# Mutating a nanobody against copper resistance protein C

The target is copper resistance protein C from Alteromonadaceae.

Target sequence: MRLLSVLLLMWSMTAAAHTHLTASVPADNAMLMKAPEALSLTYSAEVIMLNVTVTDSKGKKVPFGFKPVTKATSEFNWTLPTLKPDTYVVNWTIVGKDGHKVQKEYSFMVH

Starting nanobody sequence: QVQLVESGGGLVQAGDSLRLSCAASGRTSSITLMGWFRQAPGKERERVASIRVSDGDTDYADSVKGRFTISRDNAKRTLYLQMNTLKPEDTAVYYCAAGLRIGEFYWGQGTQVTVSS

Computed backbone of the complex, before any changes:
């Protein structure tokens, strides 16, 4: 008896309405001459914010007081500590009001 | 790596109360957010209530505010939903959910709540 344990769930996102990031500050691929003072994320619908990380090019996480947000909202803002010149990756995870999870990332550079 | 098991569902009459429980096991120390969702026949799943583990901050869907209370027992790793003044419109499968610090999101199997008029 062979157990084919590979359950290939095709990404269910083919059937779902796509909640997506509509704006960010810093913007994706932004090249900034000054360190940004804040991180802002805006979504196409109200979402529960599960996680946001900002990571430098050495893989070190930037602390900014993140806590998951229980209220479903479409706009989120955090104050950032002073960022050194580097490339930063913002990774975010949201959950829609229907429980659908979306996780994506984008980057920006500080000179 | 987190398992969630709901209990406490059943058949009740309108106006009754019911308390749901959700026992969490596995890597529960990474859980940062928990909640209850429900899905009624022919409807999309909807959030009912959420709680942040670190400080107990809560939020409720408008349809249940003032009737339902989410709470958590940290020592027992159990999530609760106290449902008071139940209505036929509350009839649904209720799901426990947990969000982890690394962005993973886990579901329980669901428990049926049926409210007859």
């Amino acid at each position: 008896m062979r157990l084919l344990s590979v359950l290939l769930l095709m990404w269910s996102m083919t059937a779902a309405a796509h909640t997506h990031l509509t704006a960010s500050v810093p913007a994706d691929n932004a090249m900034l001459m000054k360190a940004p003072e804040a991180l802002s994320l805006t979504y196409s619908a109200e979402v529960i914010m599960l996680n946001v990380t900002v990571t430098d090019s050495k893989g070190k996480k930037v602390p900014f007081g993140f806590k998951p947000v229980t209220k479903a909202t479409s706009e989120f803002n955090w104050t950032l500590p002073t960022l050194k010149p580097d490339t930063y990756v913002v990774n975010w995870t949201i959950v829609g009001k229907d429980g659908h999870k979306v996780q994506k990332e984008y980057s920006f550079m500080v000179h | 790596q987190v398992q969630l098991v709901e209990s406490g569902g059943g058949l009740v009459q309108a106006g009754d109360s019911l308390r749901l429980s959700c026992a969490a096991s596995g890597r529960t120390s990474s859980i940062t957010l928990m909640g209850w969702f429900r899905q009624a026949p022919g409807k999309e799943r909807e959030r009912v209530a959420s709680i942040r583990v670190s400080d107990g901050d809560t939020d409720y869907a408008d349809s249940v505010k003032g009737r339902f209370t989410i709470s958590r027992d940290n020592a027992k790793r159990t999530l609760y939903l106290q449902m008071n003044t139940l209505k036929p419109e509350d009839t649904a499968v209720y799901y426990c959910a947990a969000g982890l610090r690394i962005g993973e999101f886990y579901w329980g199997q669901g428990t049926q709540v049926t409210v007859s008029s």

Every structure and binding effect described here is a computational prediction, not a measurement.

## CDR1, CDR2 and the target loop around T70

The first design carries S50->L in the nanobody's CDR2, where the serine rests against target T70 and hydrogen-bonds to its backbone. With this mutation, predicted binding improves. The leucine gives up the hydrogen bond but reaches target I48 as well as T70. Nearby, binder F105 gains contact with target L50, and binder L33 loses target T70. Covering a hydrophobic isoleucine is probably worth more here than the polar bond. This design becomes the parent sequence, on which mutations are made until a better design replaces it.

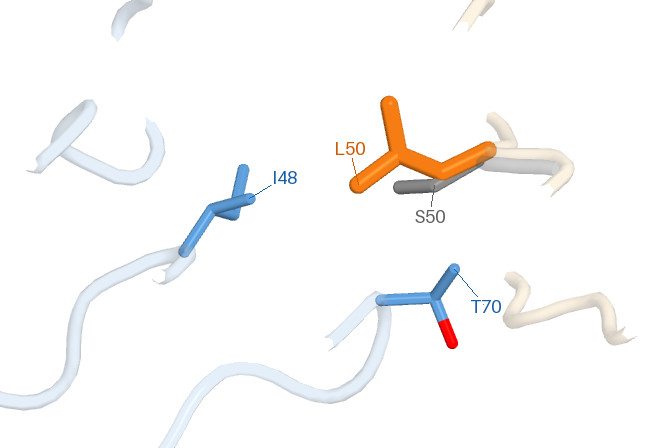
S50->L beside target I48 and T70, with the old side chain in gray, the new one in orange and target residues in blue. These views use one predicted model apiece and draw its polar contacts as dashes; the description keeps to bonds found in a majority of the models.

L33->F/D59->G changes a CDR1 leucine that touches target L50 and P68, and a CDR2 aspartate that lies against target T70 and K71. When introduced into this binder, the pair is predicted to impair binding severely, and it is dropped. No reliable bound arrangement emerges. The ring may crowd its site, or glycine may remove support for the target loop, but the effects cannot be separated.

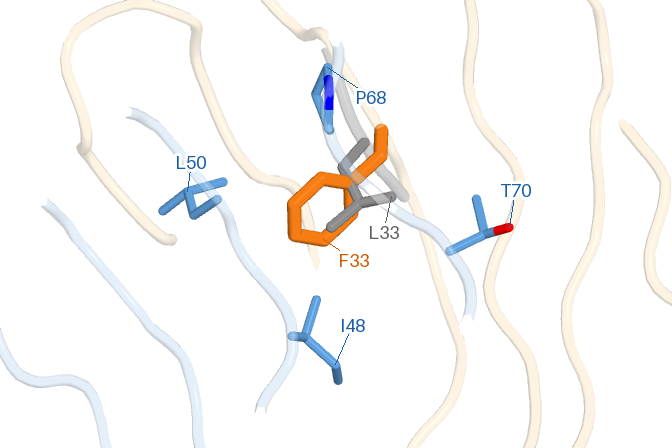
L33->F with target I48, L50, P68 and T70.

D59->R changes only that aspartate beside target T70 and K71. One would expect this variant to bind far more weakly than the parent sequence. Its position on the target is too uncertain to read contacts from. A plausible cause is that a long, positive side chain now sits next to the positive target K71.

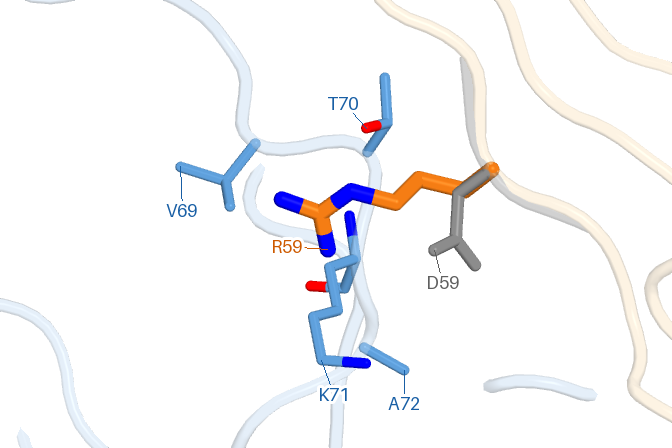
D59->R, laid onto the parent's pose, with target V69, T70, K71 and A72.

## CDR3 and the target strands

L100->Q puts a polar amide in place of a CDR3 leucine that only grazes target L50. Predicted binding is essentially unaffected, so the parent sequence stays. The glutamine is just as peripheral, and a salt bridge that appears between binder E104 and target K101 brings no evident benefit.

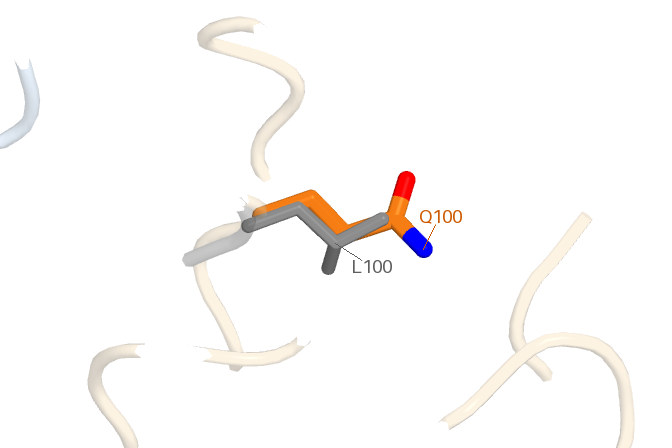
L100->Q, with no target residue close enough to be drawn.

G99->H adds a ring at a binder position that makes only faint contact with target L50. In this binder, the mutation is predicted to impair binding greatly. The histidine does settle against target L50, and binder G103 gains a backbone hydrogen bond to target K101. However, binder T32 and L33 lose target P68 and L50 respectively, and the backbone of binder R101 loses its bond to target N51. The added bulk seems to displace its neighbours, so a new contact has to be weighed against those it costs.

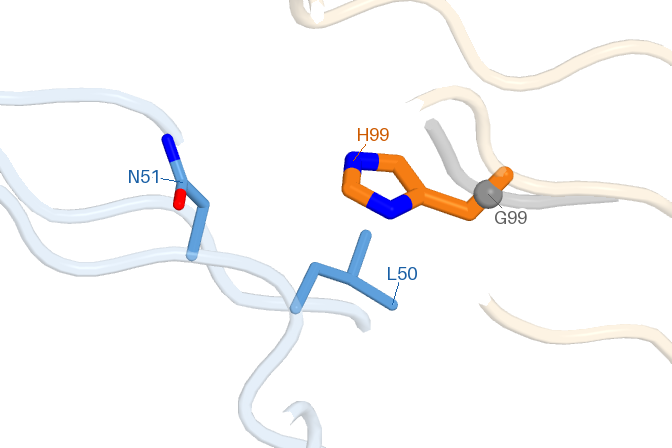
G99->H with target L50 and N51.

D59->I/G103->E alters the aspartate against target T70 and K71 together with a CDR3 glycine that skims target L50, N51, T93 and K101. One would expect much weaker binding from this variant than from the parent sequence. It has no dependable modelled pose. Glutamate may be too large so near the target strands, or isoleucine may suit the polar loop poorly.

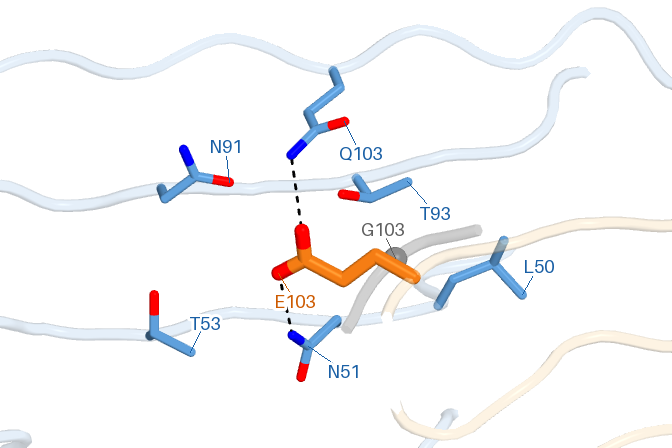
G103->E with target L50, N51, T53, N91, T93 and Q103.

## The target loop from K67 to K71

R52->D reverses the charge of a CDR2 arginine that lies along target K67 and P68 and hydrogen-bonds to the proline's backbone. The arginine's positive charge sits close to that of the lysine. With the reversal, predicted binding suffers badly, and the nanobody can no longer be placed with confidence. The arginine's reach and hydrogen bond probably outweigh any repulsion, and a short aspartate can replace neither.

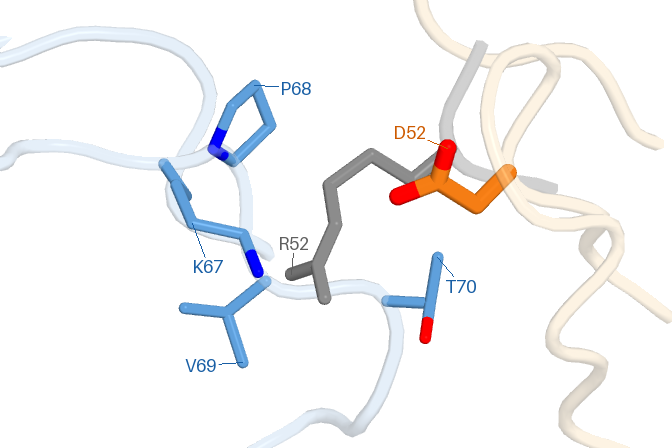
R52->D with target K67, P68, V69 and T70.

D59->K puts lysine where the binder's aspartate meets target T70 and K71. Introducing it is predicted to impair binding sharply. There is no trustworthy structure to inspect, but the agreement with D59->R suggests that long, positive side chains are unwelcome beside target K71.

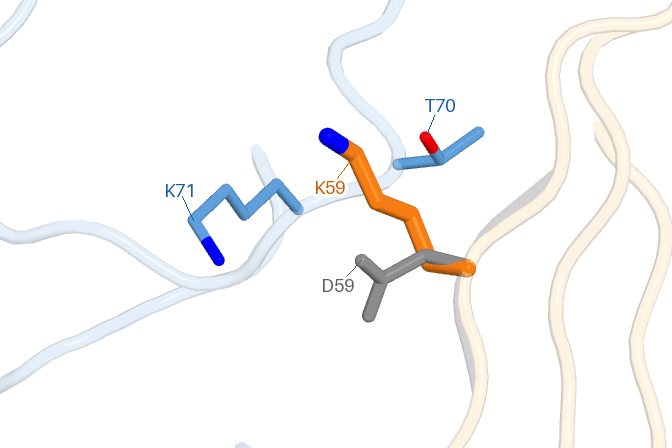
D59->K, laid onto the parent's pose, with target T70 and K71.

T32->F enlarges a CDR1 residue that rests on target P68. Compared with the parent sequence, this variant is expected to bind far more weakly. The phenylalanine touches both target L50 and P68, while binder L33 loses those same partners. The ring appears to compete for a patch that the neighbouring leucine already covers well.

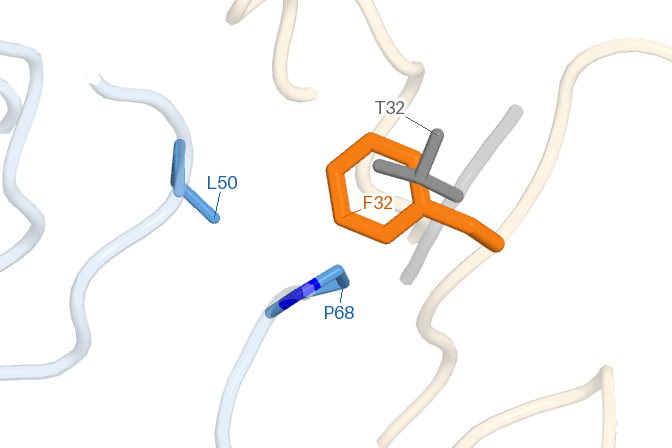
T32->F with target L50 and P68.

## The CDR2 and CDR3 margins

I51->V/L100->N changes two marginal binder residues, the first brushing target T70 and the second target L50. With this pair, predicted binding improves. Neither new side chain makes closer contact, but the backbone of binder G103 now hydrogen-bonds to target K101. Asparagine may favor a CDR3 shape that allows this bond, although this design cannot assign credit to either mutation. Both join S50->L in the new parent sequence.

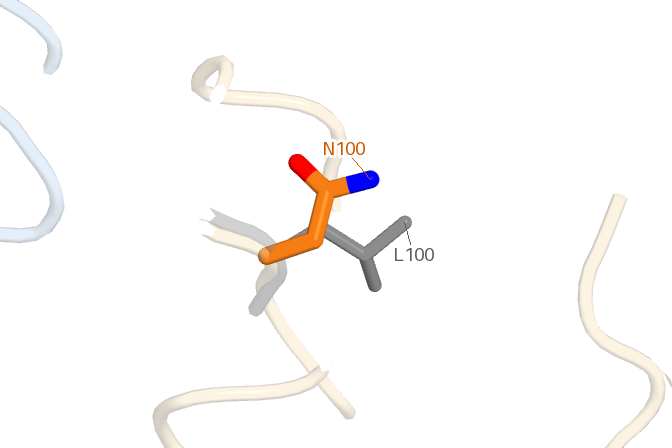
L100->N, with no target residue near enough to be shown.

I102->N replaces a CDR3 isoleucine in light contact with target N51 and Q103. When introduced into this binder, it has no appreciable effect on predicted binding and is not kept. Asparagine makes the same light contacts, suggesting that a hydrophobic side chain adds little here. Binder E44 also ceases to sit near the like-charged target D98, without apparent gain.

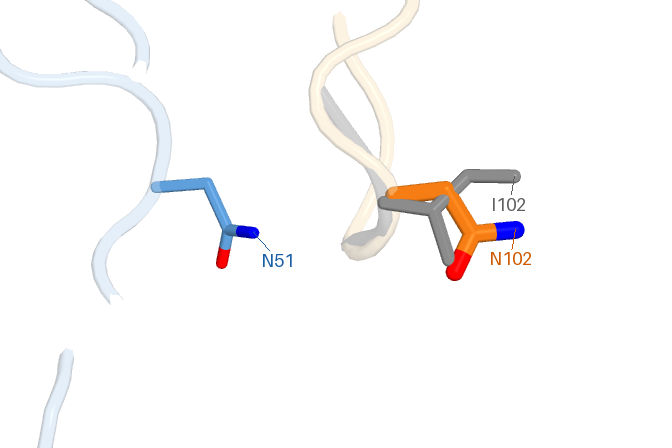
I102->N with target N51.

I102->D/G103->V changes that same isoleucine and the glycine whose backbone bonds to target K101. One would expect this variant to bind much more weakly than the parent sequence. The aspartate finds no steady partner, while the valine keeps the backbone bond and presses on target N51 and T93. Binder R101 loses its bond to target N51, and binder T32 leaves target P68. Valine may wedge CDR3 out of position, though the new charge could also contribute.

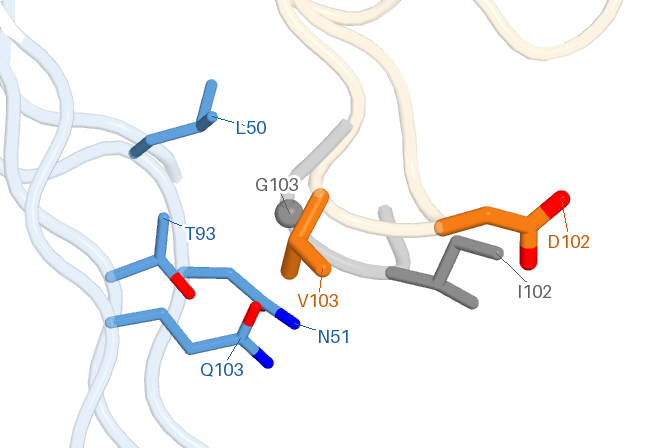
I102->D/G103->V with target L50, N51, T93 and Q103.

## The polar residues around target T70

R52->S/D57->E shortens the binder arginine that holds target K67 and P68, and lengthens the aspartate that hydrogen-bonds to target T70. Here predicted binding suffers heavily. Both new residues merely brush target T70, and the hydrogen bonds from both positions are gone. Serine likely lacks the reach, while glutamate may keep the charge yet put it in the wrong place. Either loss could dominate.

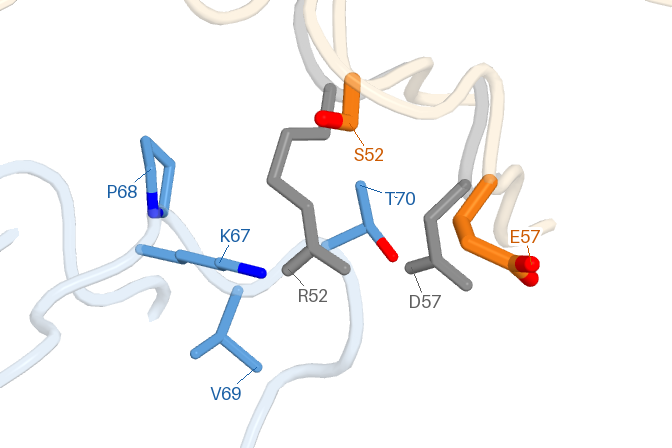
R52->S/D57->E with target K67, P68, V69 and T70.

D57->E/F105->H again changes the partner of target T70, along with a CDR3 phenylalanine lying on target L50 and V95. Together, the mutations are predicted to impair binding severely, leaving no well-defined complex. A smaller, more polar ring probably suits this hydrophobic patch less well, but D57->E is shared with the previous design and could account for both results.

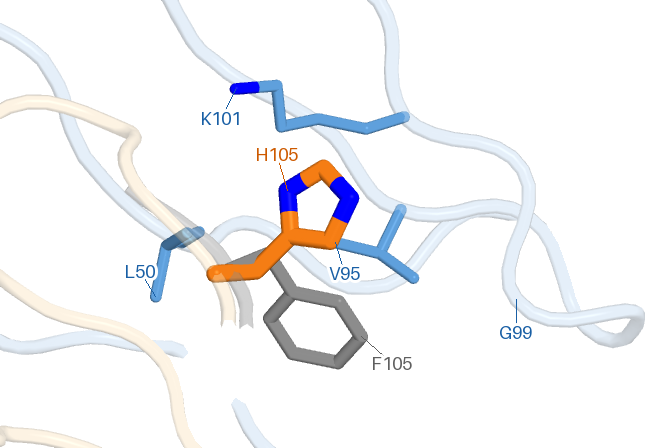
F105->H, laid onto the parent's pose, with target L50, V95, G99 and K101.

D59->N removes the charge from the binder residue against target T70 and K71 while preserving its shape. One would expect this variant to bind about as tightly as the parent sequence, which stays unchanged. Asparagine keeps both contacts. Negative charge therefore seems dispensable, and the results with arginine and lysine more likely reflect their length, their positive charge or both.

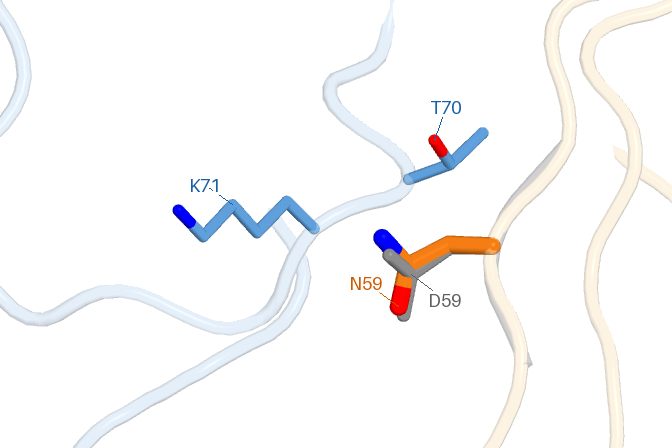
D59->N with target T70 and K71.

## The CDR3 backbone near target N51 and K101

N100->I returns a hydrophobic side chain to the binder position that grazes target L50. With this change, predicted binding suffers. Isoleucine remains peripheral, but binder G103 loses its backbone bond to target K101, which instead forms a salt bridge with binder E104. That bridge brings no gain with L100->Q either. Position 100 probably acts through loop shape, and this single mutation supports a role for asparagine in the earlier paired improvement.

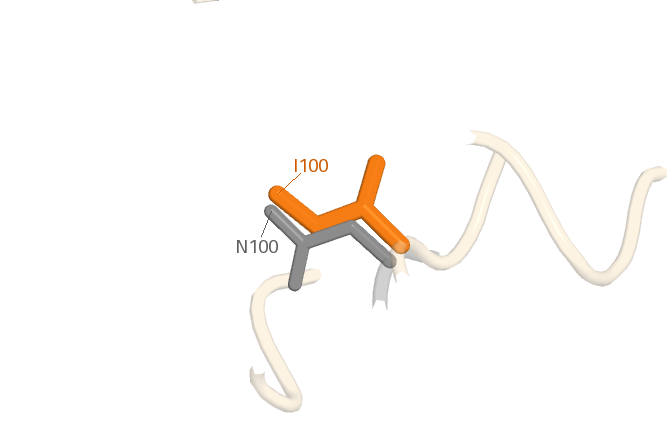
N100->I, with no target residue within drawing range.

R101->S trims a CDR3 arginine whose backbone hydrogen-bonds to target N51. In this binder, the mutation has essentially no effect on predicted binding and is not carried forward. Serine makes the same bond, which plausibly explains the tolerance, since a main-chain contact need not depend on the side chain.

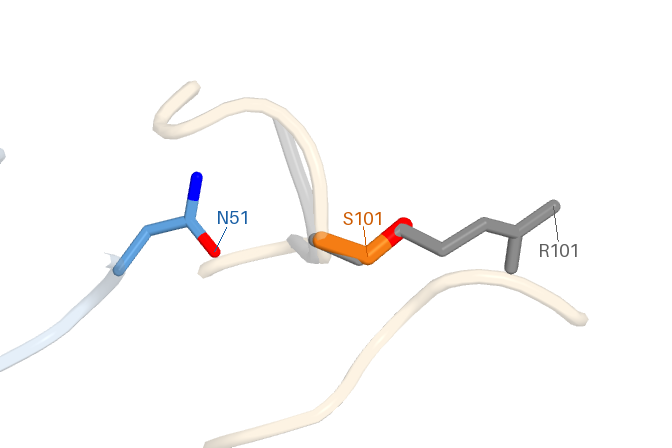
R101->S with target N51.

D57->F/I102->L replaces the aspartate bonded to target T70 and the isoleucine that skims target N51 and Q103. This variant is expected to bind far more weakly than the parent sequence, and its placement on the target is unresolved. D57->F is the likelier cause, because the ring cannot make the aspartate's hydrogen bond and position 102 tolerates asparagine. Neither mutation is tested alone, however.

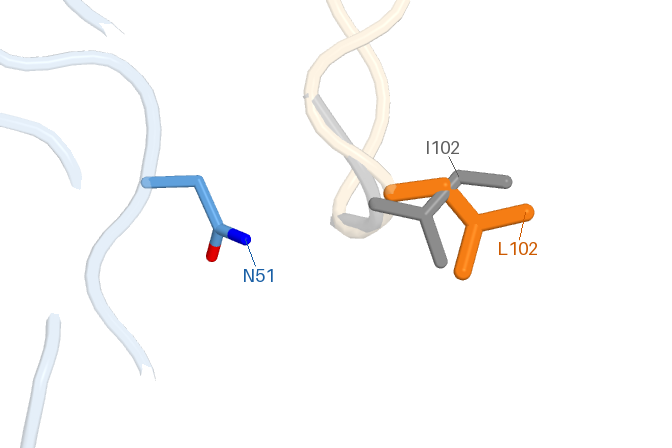
I102->L, laid onto the parent's pose, with target N51.

V51->G/G103->A removes a CDR2 side chain at a position in slight contact with target T70, and adds a methyl group to the glycine bonded to target K101. For this pair, predicted binding suffers. Position 51 stays marginal, and the alanine keeps the backbone bond while gaining target T93. Meanwhile, binder L33 loses target L50, and binder R101 loses its bond to target N51. That bond also disappears in the design containing G103->V, hinting at little room at position 103, though glycine at 51 may also loosen CDR2.

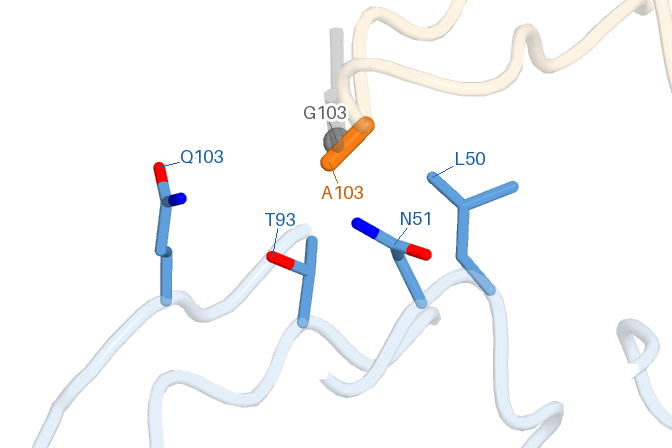
G103->A with target L50, N51, T93 and Q103.

## The whole interface

The best design carries S50->L/I51->V/L100->N. It is predicted to bind far better than the starting nanobody, and its interface is modelled with confidence.

Final sequence: QVQLVESGGGLVQAGDSLRLSCAASGRTSSITLMGWFRQAPGKERERVALVRVSDGDTDYADSVKGRFTISRDNAKRTLYLQMNTLKPEDTAVYYCAAGNRIGEFYWGQGTQVTVSS

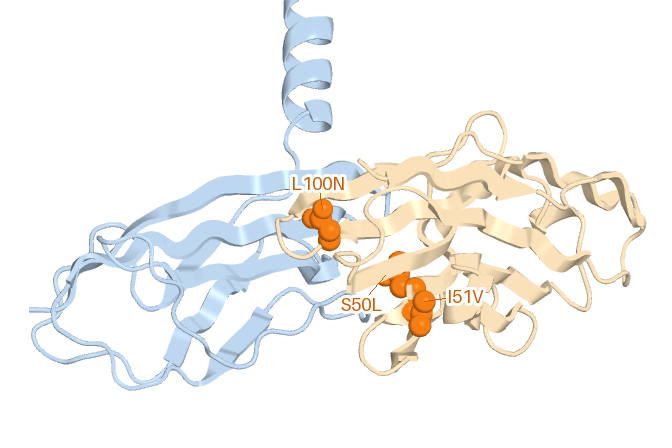
The whole final complex, with the target in pale blue, the binder in pale orange and the side chains that differ from the start as orange spheres.

The predictions favor hydrophobic cover for the target's strands: binder L50 on target I48, binder L33 on target L50, and binder F105 on target L50 and V95. Framework residues F37, R45, R47 and W107 meet the target's K97 to G99 turn, although no design tests them.

Along the target loop from K67 to K71, the predictions favor keeping the binder's modestly sized T32, the long, hydrogen-bonding R52 and the short acceptor D57, with a compact aspartate or asparagine at 59. In CDR3, they favor backbone bonds to target N51 and K101, with asparagine at binder position 100 and glycines at 99 and 103. The evidence for D57 and G103 comes only from paired mutations. Binder positions 101 and 102 tolerate serine and asparagine respectively.

The changes to avoid, on these predictions, are rings at binder positions 32 and 99, long positive side chains at 59, loss of the arginine at 52, and added bulk that wins a contact by displacing its neighbours.